Engineer: The target is the protein component of ribonuclease P from Cycloclasticus, or possibly one domain of it: MLTVLARKKNLSGARLGLAIAKKNVKRAVKRNAIKRVVRESFRQQKEHLSGYDFVILCRHKAASASKKELATSINRHWIRFMKSE

The starting binder is a nanobody: QVQLVESGGGLVQAGGSLRLSCAASGRIDSSYVRGWFRQAQGKEREFVATISASGRRTYYTNSVKGRFTISRDDATNTVYLQMNSLKPEDTAIYYCAASLLIAVNPGDWEDAAEYWGQGTQVTVSS

This is the structural model for those sequences.
């Protein structure tokens, strides 16, 4: 549903980019809803993600995902990243 | 121009071993994640292995675990794939790849790959 890519940097802090292609999520309301869920989750974890910049890609399956499913998915990615990094 | 060059492919009998090498040049340095993919005739390219920039984290597709080992030598800017206990189903063109990007889920790393080699053929006969 979501792909999370990271790049290590030599600076403190963390930044988030979102790449939600219209071809994968056609409705603007849905794209904005996804952005809000991902941004809020990132904001809650930002202190633990310092030293990296992130890009979130949406796959087609994200277009039909509920707000709760999206939040669960993105939170799992942060937990996995923090355990591996 | 940035290049990744694979070598070490060839014909080997089942049960045998090969070591593939992937030398990098240009701006691909020790800060890059490196990986191997393969493509058998008539099939989609598939993930084989990745190794982190530090060399401390490696990931393998299930079909090669315990048989293949990815490693890196940053002094020569070269990544290796040691392939042991080879099977005919390992027959494929093997590609190396590189990226500054980490995929949080390693199976998604193809989406992160920035540079690709031209490939080296591995053929495993029965």
């Amino acid at each position: 549903m979501l792909t999370v890519l990271a790049r290590k940097k030599n600076l403190s802090g963390a930044r988030l980019g979102l790449a939600i292609a219209k071809k994968n999520v056609k409705r603007a309301v849905k794209r904005n809803a996804i952005k809000r869920v991902v941004r809020e989750s990132f904001r809650q974890q930002k202190e633990h993600l310092s030293g990296y910049d992130f890009v979130i890609l949406c796959r087609h399956k994200a277009a039909s995902a509920s707000k709760k499913e999206l939040a669960t998915s993105i939170n799992r990615h942060w937990i996995r990243f923090m355990k591996s990094e | 121009q940035v290049q990744l060059v694979e070598s070490g492919g060839g014909l080997v009998q089942a049960g045998g071993s090969l070591r593939l090498s992937c030398a990098a040049s240009g701006r691909i340095d020790s800060s890059y994640v490196r990986g191997w993919f393969r493509q058998a005739q008539g099939k989609e390219r598939e993930f084989v292995a990745t190794i982190s920039a530090s060399g401390r984290r490696t990931y393998y597709t299930n079909s090669v675990k315990g048989r293949f080992t990815i490693s890196r030598d940053d002094a020569t800017n070269t990544v290796y794939l040691q392939m042991n206990s080879l099977k005919p189903e390992d027959t494929a063109i093997y590609y190396c790849a590189a990226s500054l990007l980490i995929a949080v889920n390693p199976g998604d790393w193809e989406d992160a790959a920035e540079y690709w080699g031209q490939g080296t053929q591995v053929t495993v006969s029965s």

Where does it sit?

Analyst: Mostly against a target strand. Numbering sequentially along each chain, the binder's CDR3 residues Ile102 and Val104 form backbone hydrogen bonds with target Ala6 and Val4, and Val104 also meets a helix. Binder Asp108 and Asp111 form salt bridges with target Arg59, while CDR2's Arg57 reaches target Ser84 and Glu85. All structures and outcomes here are computed, not measured.

Engineer: Take binder mutation Ile102Val. The isoleucine also packs against target Ala6.

Analyst: It underperforms in silico against the parent, our best design so far. Valine keeps the Ala6 contacts and binder Leu101 gains target Leu5, so contacts don't explain the loss.

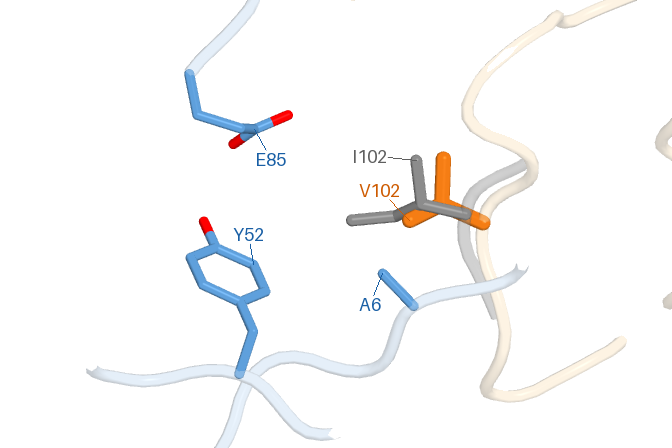
Ile102Val near target Ala6, Tyr52 and Glu85, with the old side chain gray, the new one orange and target residues blue. In every panel, a dashed line is a polar contact in that particular model; the text follows the consensus of the predictions, so the two can differ.

Engineer: Asn105Asp? The asparagine only grazes target Arg80.

Analyst: The prediction is essentially unchanged, and the parent stays. Aspartate remains just as peripheral, despite its complementary charge.

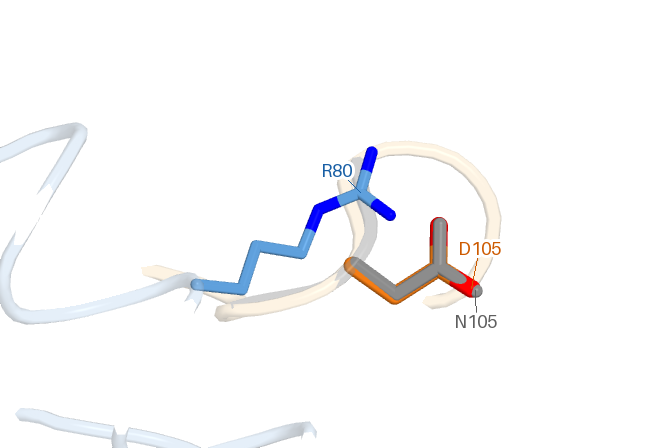
Asn105Asp beside target Arg80.

Engineer: Back at the isoleucine on target Ala6, what about Ile102Phe?

Analyst: That is predicted to boost binding and becomes the parent. Phenylalanine keeps Ala6 and adds target Tyr52, Phe81 and Glu85, probably filling a partly aromatic hollow. Binder Leu101 also gains target Leu5, and Asp111 hydrogen-bonds to target Thr3.

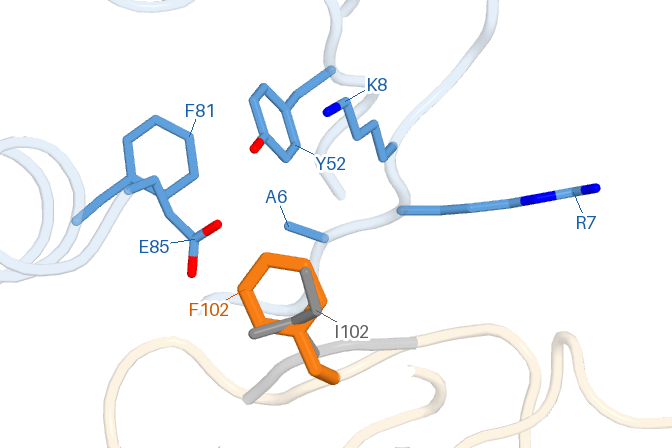
Ile102Phe among target Ala6, Tyr52, Phe81 and Glu85.

Engineer: And Phe102Trp, replacing the ring that makes those contacts?

Analyst: The modelled interaction gets much weaker. Tryptophan holds target Ala6 and Phe81 but loses Tyr52 and Glu85, suggesting the larger ring fits poorly.

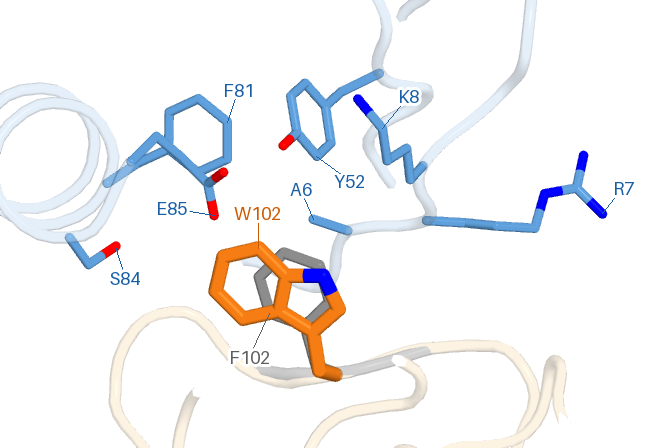
Phe102Trp among target Ala6, Tyr52, Phe81 and Glu85.

Engineer: Asp111Tyr replaces the aspartate touching target Thr3 and bridging to Arg59. How does it fare?

Analyst: It comes out ahead in the prediction and is carried forward. Tyrosine lies against target Thr3, Leu57 and Arg59, while binder Asp108 now hydrogen-bonds to Thr3. Broader packing seems to outweigh the lost salt bridge.

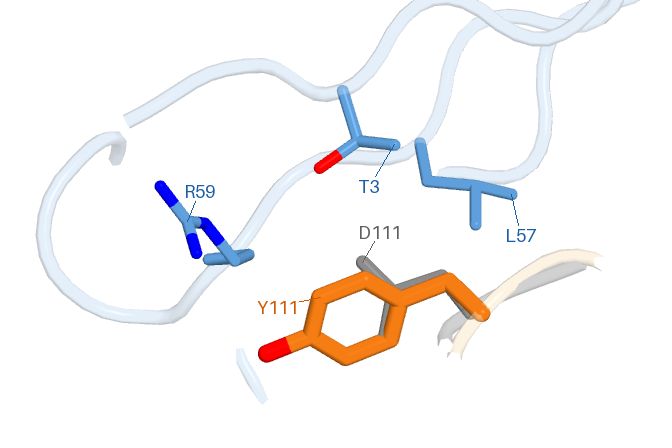
Asp111Tyr with target Thr3, Leu57 and Arg59.

Engineer: Phe102Thr? In this parent, the ring contacts target Ala6, Arg7, Tyr52, Phe81 and Glu85.

Analyst: This variant is predicted to bind far more weakly. Threonine retains only Ala6, which binder Leu101 loses. A small polar side chain presumably leaves the hollow unfilled.

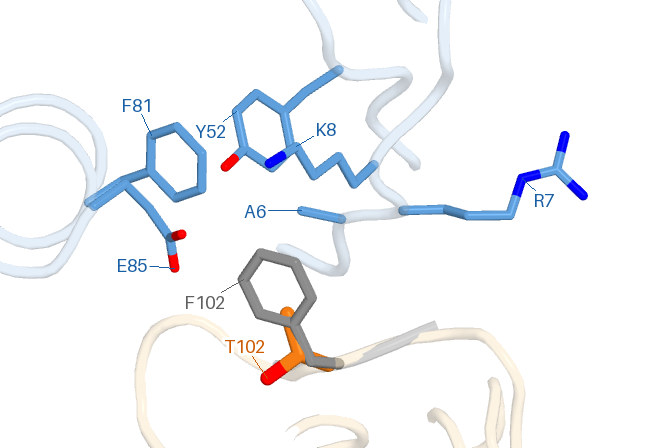
Phe102Thr near target Ala6, Arg7, Tyr52, Phe81 and Glu85.

Engineer: What about Tyr111Thr, where the ring rests on target Thr3, Leu57 and Arg59?

Analyst: It falls far behind in the prediction. Its placement is too uncertain to read contacts from, though threonine may be too short to cover that surface.

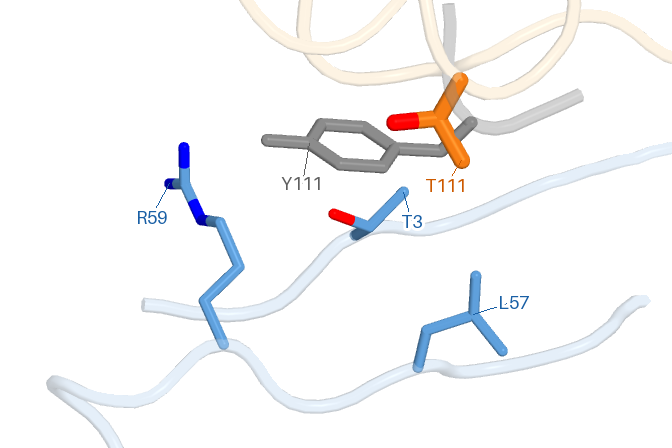
Tyr111Thr with target Thr3, Leu57 and Arg59.

Engineer: Consider Leu101Ile with Tyr111Leu. Leu101 touches target Leu5, Ala6 and Arg7, and Tyr111 covers Thr3, Leu57 and Arg59.

Analyst: Together they are predicted to diminish binding sharply. Ile101 keeps only target Arg7, and Leu111 loses Arg59. Binder Arg57, Phe102 and Asn105 also shed contacts. Reduced packing is a plausible cause, but neither mutation can be singled out.

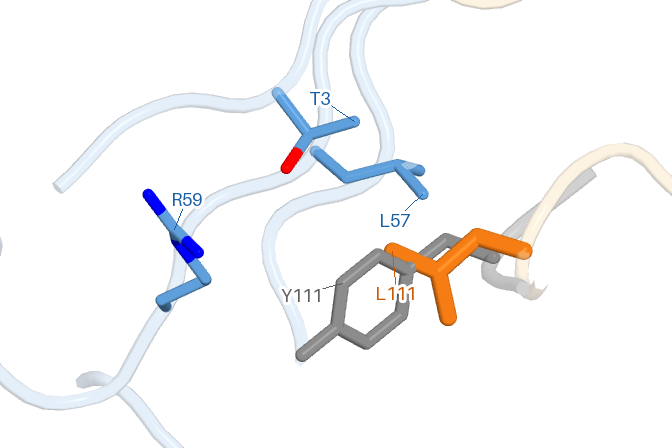
Tyr111Leu with target Thr3, Leu57 and Arg59.

Engineer: Leu101Trp with Trp109Phe? The leucine lies along target Leu5 to Arg7, and Trp109 has no persistent target contact.

Analyst: The pair outperforms the parent in silico and replaces it. Trp101 keeps the leucine's partners and extends to target Asp53, Phe54 and Val55, although binder Phe102 loses Arg7. Phe109 still makes no lasting contact. The broad indole spanning neighbouring strands is the likelier cause, but neither mutation appears alone.

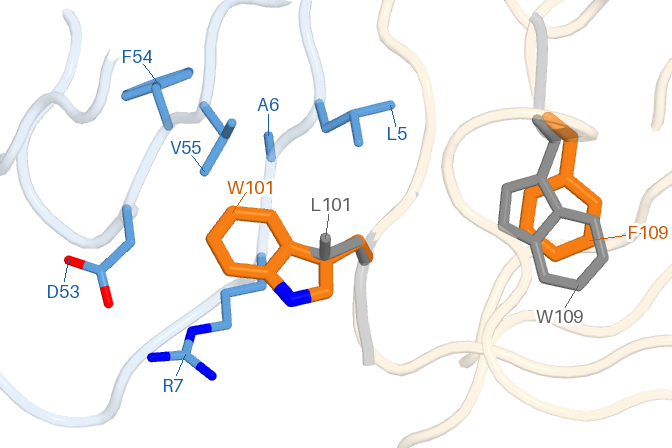
Leu101Trp and Trp109Phe, with target Leu5 to Arg7 and Asp53 to Val55.

Engineer: Phe102Ile with Val104Ser? Phe102 meets target Ala6, Tyr52, Phe81 and Glu85, while Val104 nestles among Val4, His77, Arg80 and Phe81.

Analyst: The modelled interaction gets weaker. Backbone pairing survives, but Ile102 packs only against target Phe81. Ser104 gains a hydrogen bond to His77 and stops packing against Arg80, and binder Arg57 loses its bond to target Ser84. Either mutation could be responsible.

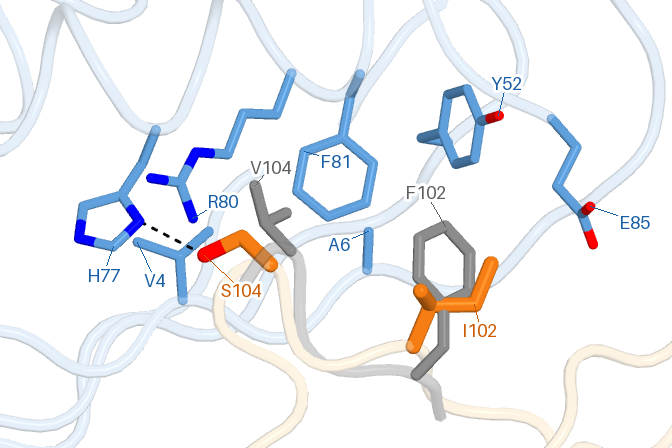
Phe102Ile and Val104Ser near target Val4, Ala6, Tyr52, His77 and Phe81.

Engineer: And Phe102Leu, at that same ring between target Ala6, Tyr52, Phe81 and Glu85?

Analyst: Leucine underperforms in silico. Only its backbone bond to Ala6 remains, and binder Tyr111 loses target Thr3. Hydrophobicity alone seems insufficient without the ring's shape.

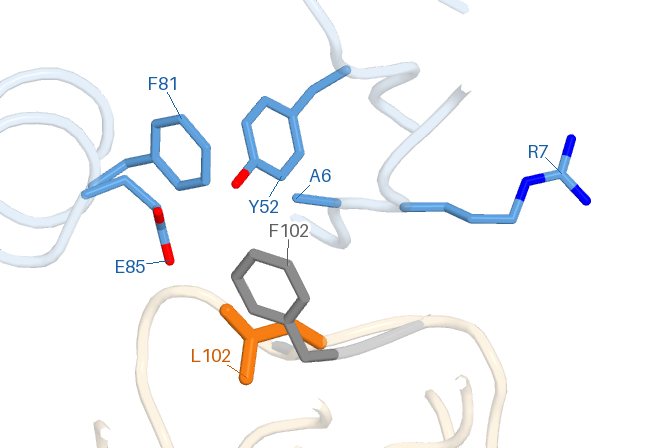
Phe102Leu near target Ala6, Tyr52, Phe81 and Glu85.

Engineer: Ala103Ser with Pro106Val? The alanine brushes target Val4 and Leu5, and the proline skims Arg80.

Analyst: That variant comes out behind in the prediction. Ser103 makes the same faint contacts, and Val106 has no persistent ones. Such small differences don't explain the result.

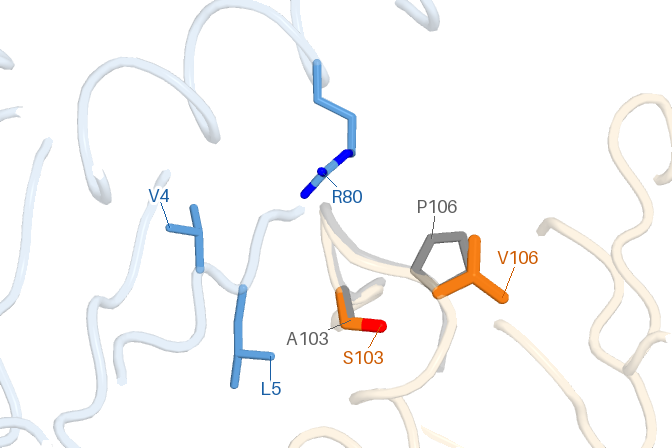
Ala103Ser and Pro106Val with target Val4, Leu5 and Arg80.

Engineer: What does Val104Ser do alone, in the valine's niche among target Val4, His77, Arg80 and Phe81?

Analyst: It is predicted to bind more weakly. Serine keeps the backbone bond to Val4 and hydrogen-bonds to His77, but loses the packing and the backbone's bond to Arg80. The new polar contact apparently cannot replace nonpolar bulk.

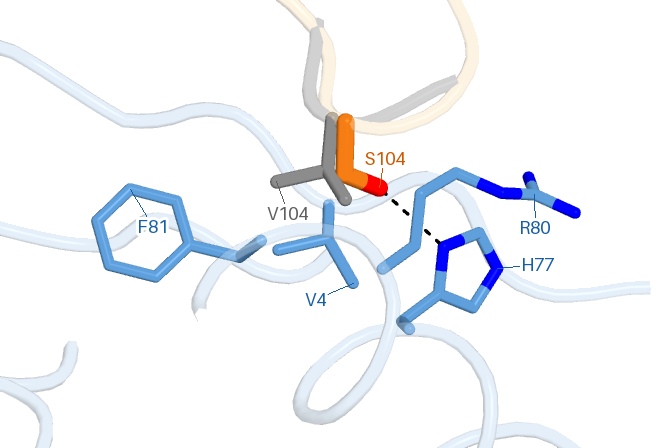
Val104Ser among target Val4, His77, Arg80 and Phe81.

Engineer: Asp108Gln? The aspartate packs against and hydrogen-bonds to target Thr3, and pairs with Arg59.

Analyst: Predicted binding holds about level, so the parent stays. Glutamine keeps the Thr3 contacts without the salt bridge, suggesting the charge is dispensable.

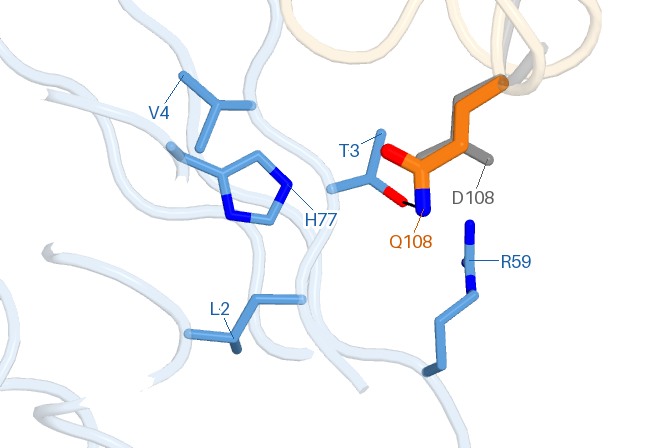
Asp108Gln near target Thr3 and Arg59.

Engineer: Pro106Ser, at the proline skimming target Arg80?

Analyst: It roughly ties in silico and isn't kept. Serine has no lasting contact, and binder Arg57 loses its salt bridge to target Glu85. The proline's rigidity seems unnecessary.

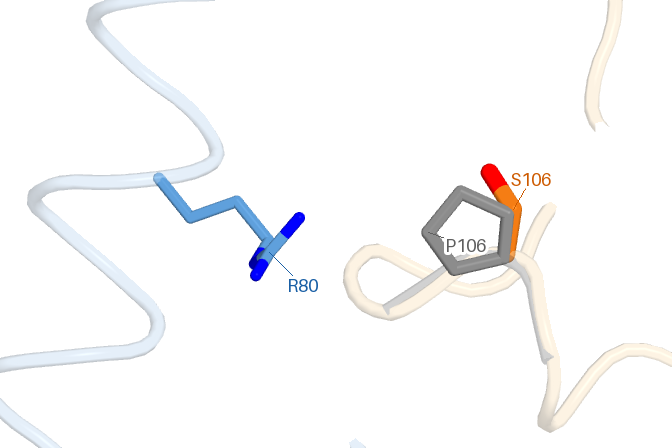
Pro106Ser beside target Arg80.

Engineer: Val104Gly replaces the valine between target Val4 and the helix. What happens?

Analyst: The modelled interaction gets far weaker. Only the backbone bond to Val4 remains. Glycine likely leaves the niche empty and may loosen the loop.

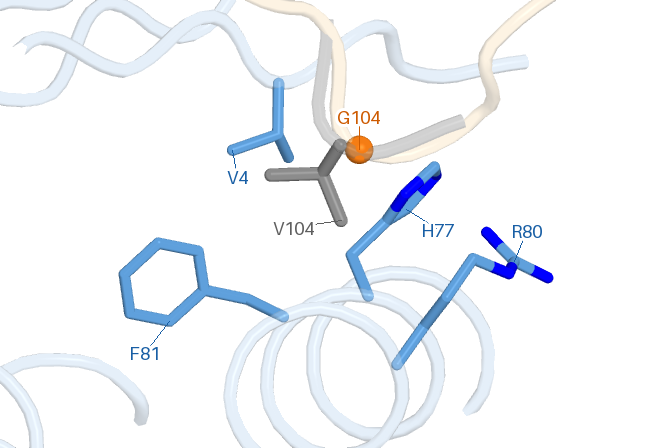
Val104Gly among target Val4, His77, Arg80 and Phe81.

Engineer: Asp108Glu, again at the aspartate on target Thr3 and Arg59?

Analyst: The prediction barely moves, and aspartate stays. Glutamate keeps the salt bridge and Thr3 packing but drops the hydrogen bond, so neither polar link looks essential by itself.

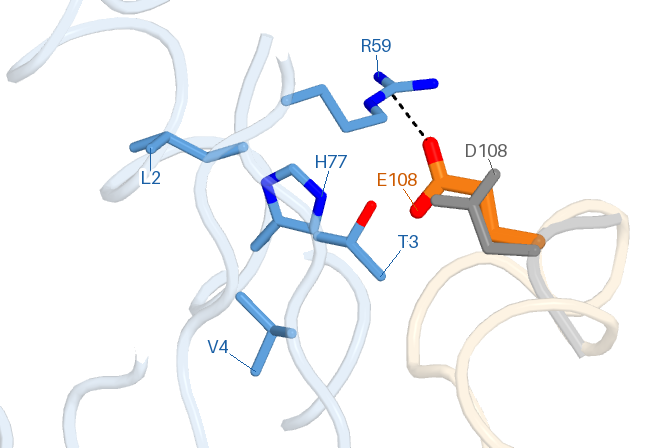
Asp108Glu near target Thr3 and Arg59.

Engineer: Ala103Asn, where alanine lightly touches target Val4 and Leu5?

Analyst: It is predicted to diminish binding greatly. Asparagine packs against Leu5, but binder Asp108 loses target Thr3, and Arg57 loses its bond to target Ser84. Extra bulk between the strand-pairing residues may shift the binder.

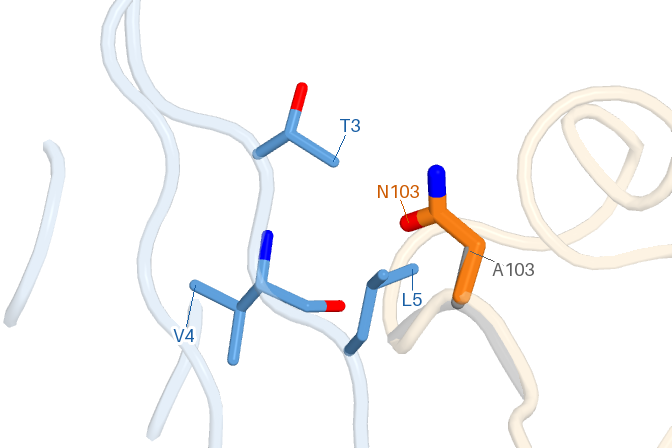
Ala103Asn with target Thr3, Val4 and Leu5.

Engineer: Arg57Asn in CDR2? The arginine rests on target Ser84, bonds to its backbone and forms a salt bridge with Glu85.

Analyst: The modelled interaction is about as strong, and the parent stays. Asparagine has no persistent contact, so the arginine's links probably add little.

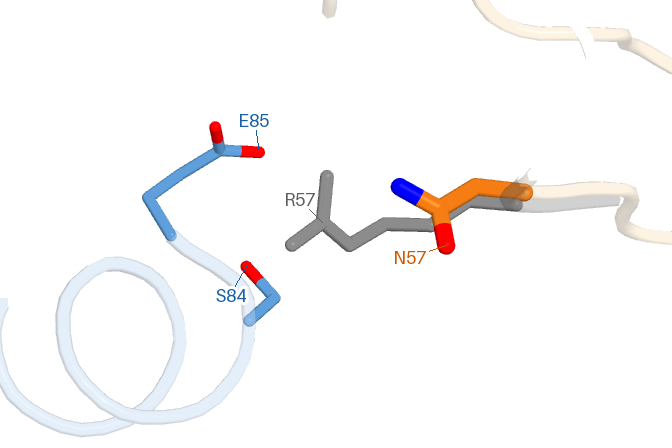
Arg57Asn near target Ser84 and Glu85.

Engineer: Which design is best overall?

Analyst: The one carrying Leu101Trp, Ile102Phe, Trp109Phe and Asp111Tyr. It far outperforms the start in silico, with a confidently modelled interface. Its sequence is: QVQLVESGGGLVQAGGSLRLSCAASGRIDSSYVRGWFRQAQGKEREFVATISASGRRTYYTNSVKGRFTISRDDATNTVYLQMNSLKPEDTAIYYCAASLWFAVNPGDFEYAAEYWGQGTQVTVSS

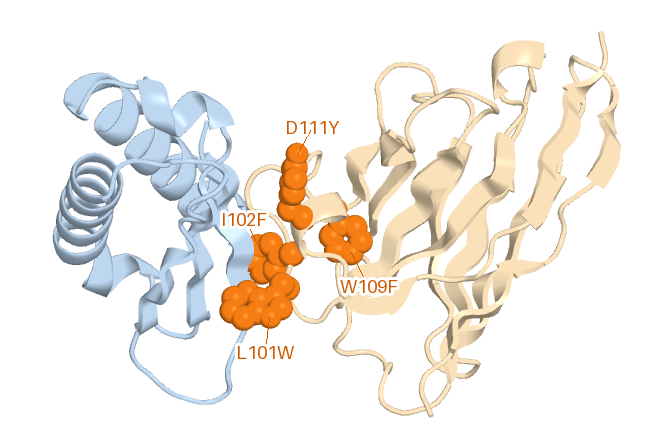
The final complex, with the target pale blue, the binder pale orange and side chains that differ from the start as orange spheres.

Engineer: So what does this target want from a binder?

Analyst: The predictions favor a CDR3 whose backbone pairs with target Val4 and Ala6, with well-fitted nonpolar side chains around it. Binder position 102 wants phenylalanine against target Tyr52 and Phe81, and 104 wants valine's bulk against the helix. Tryptophan at 101 appears to suit the neighbouring strands, though it arrives together with Phe109. Tyrosine is favored at 111, even if its only steady packing in the final model is against target Thr3.

Binder positions 57, 105 and 108 tolerate the polar swaps tried, and 106 accepts serine, so individual salt bridges look secondary. The predictions argue against smaller side chains or tryptophan at 102, serine or glycine at 104, threonine at 111, and asparagine in place of the compact Ala103.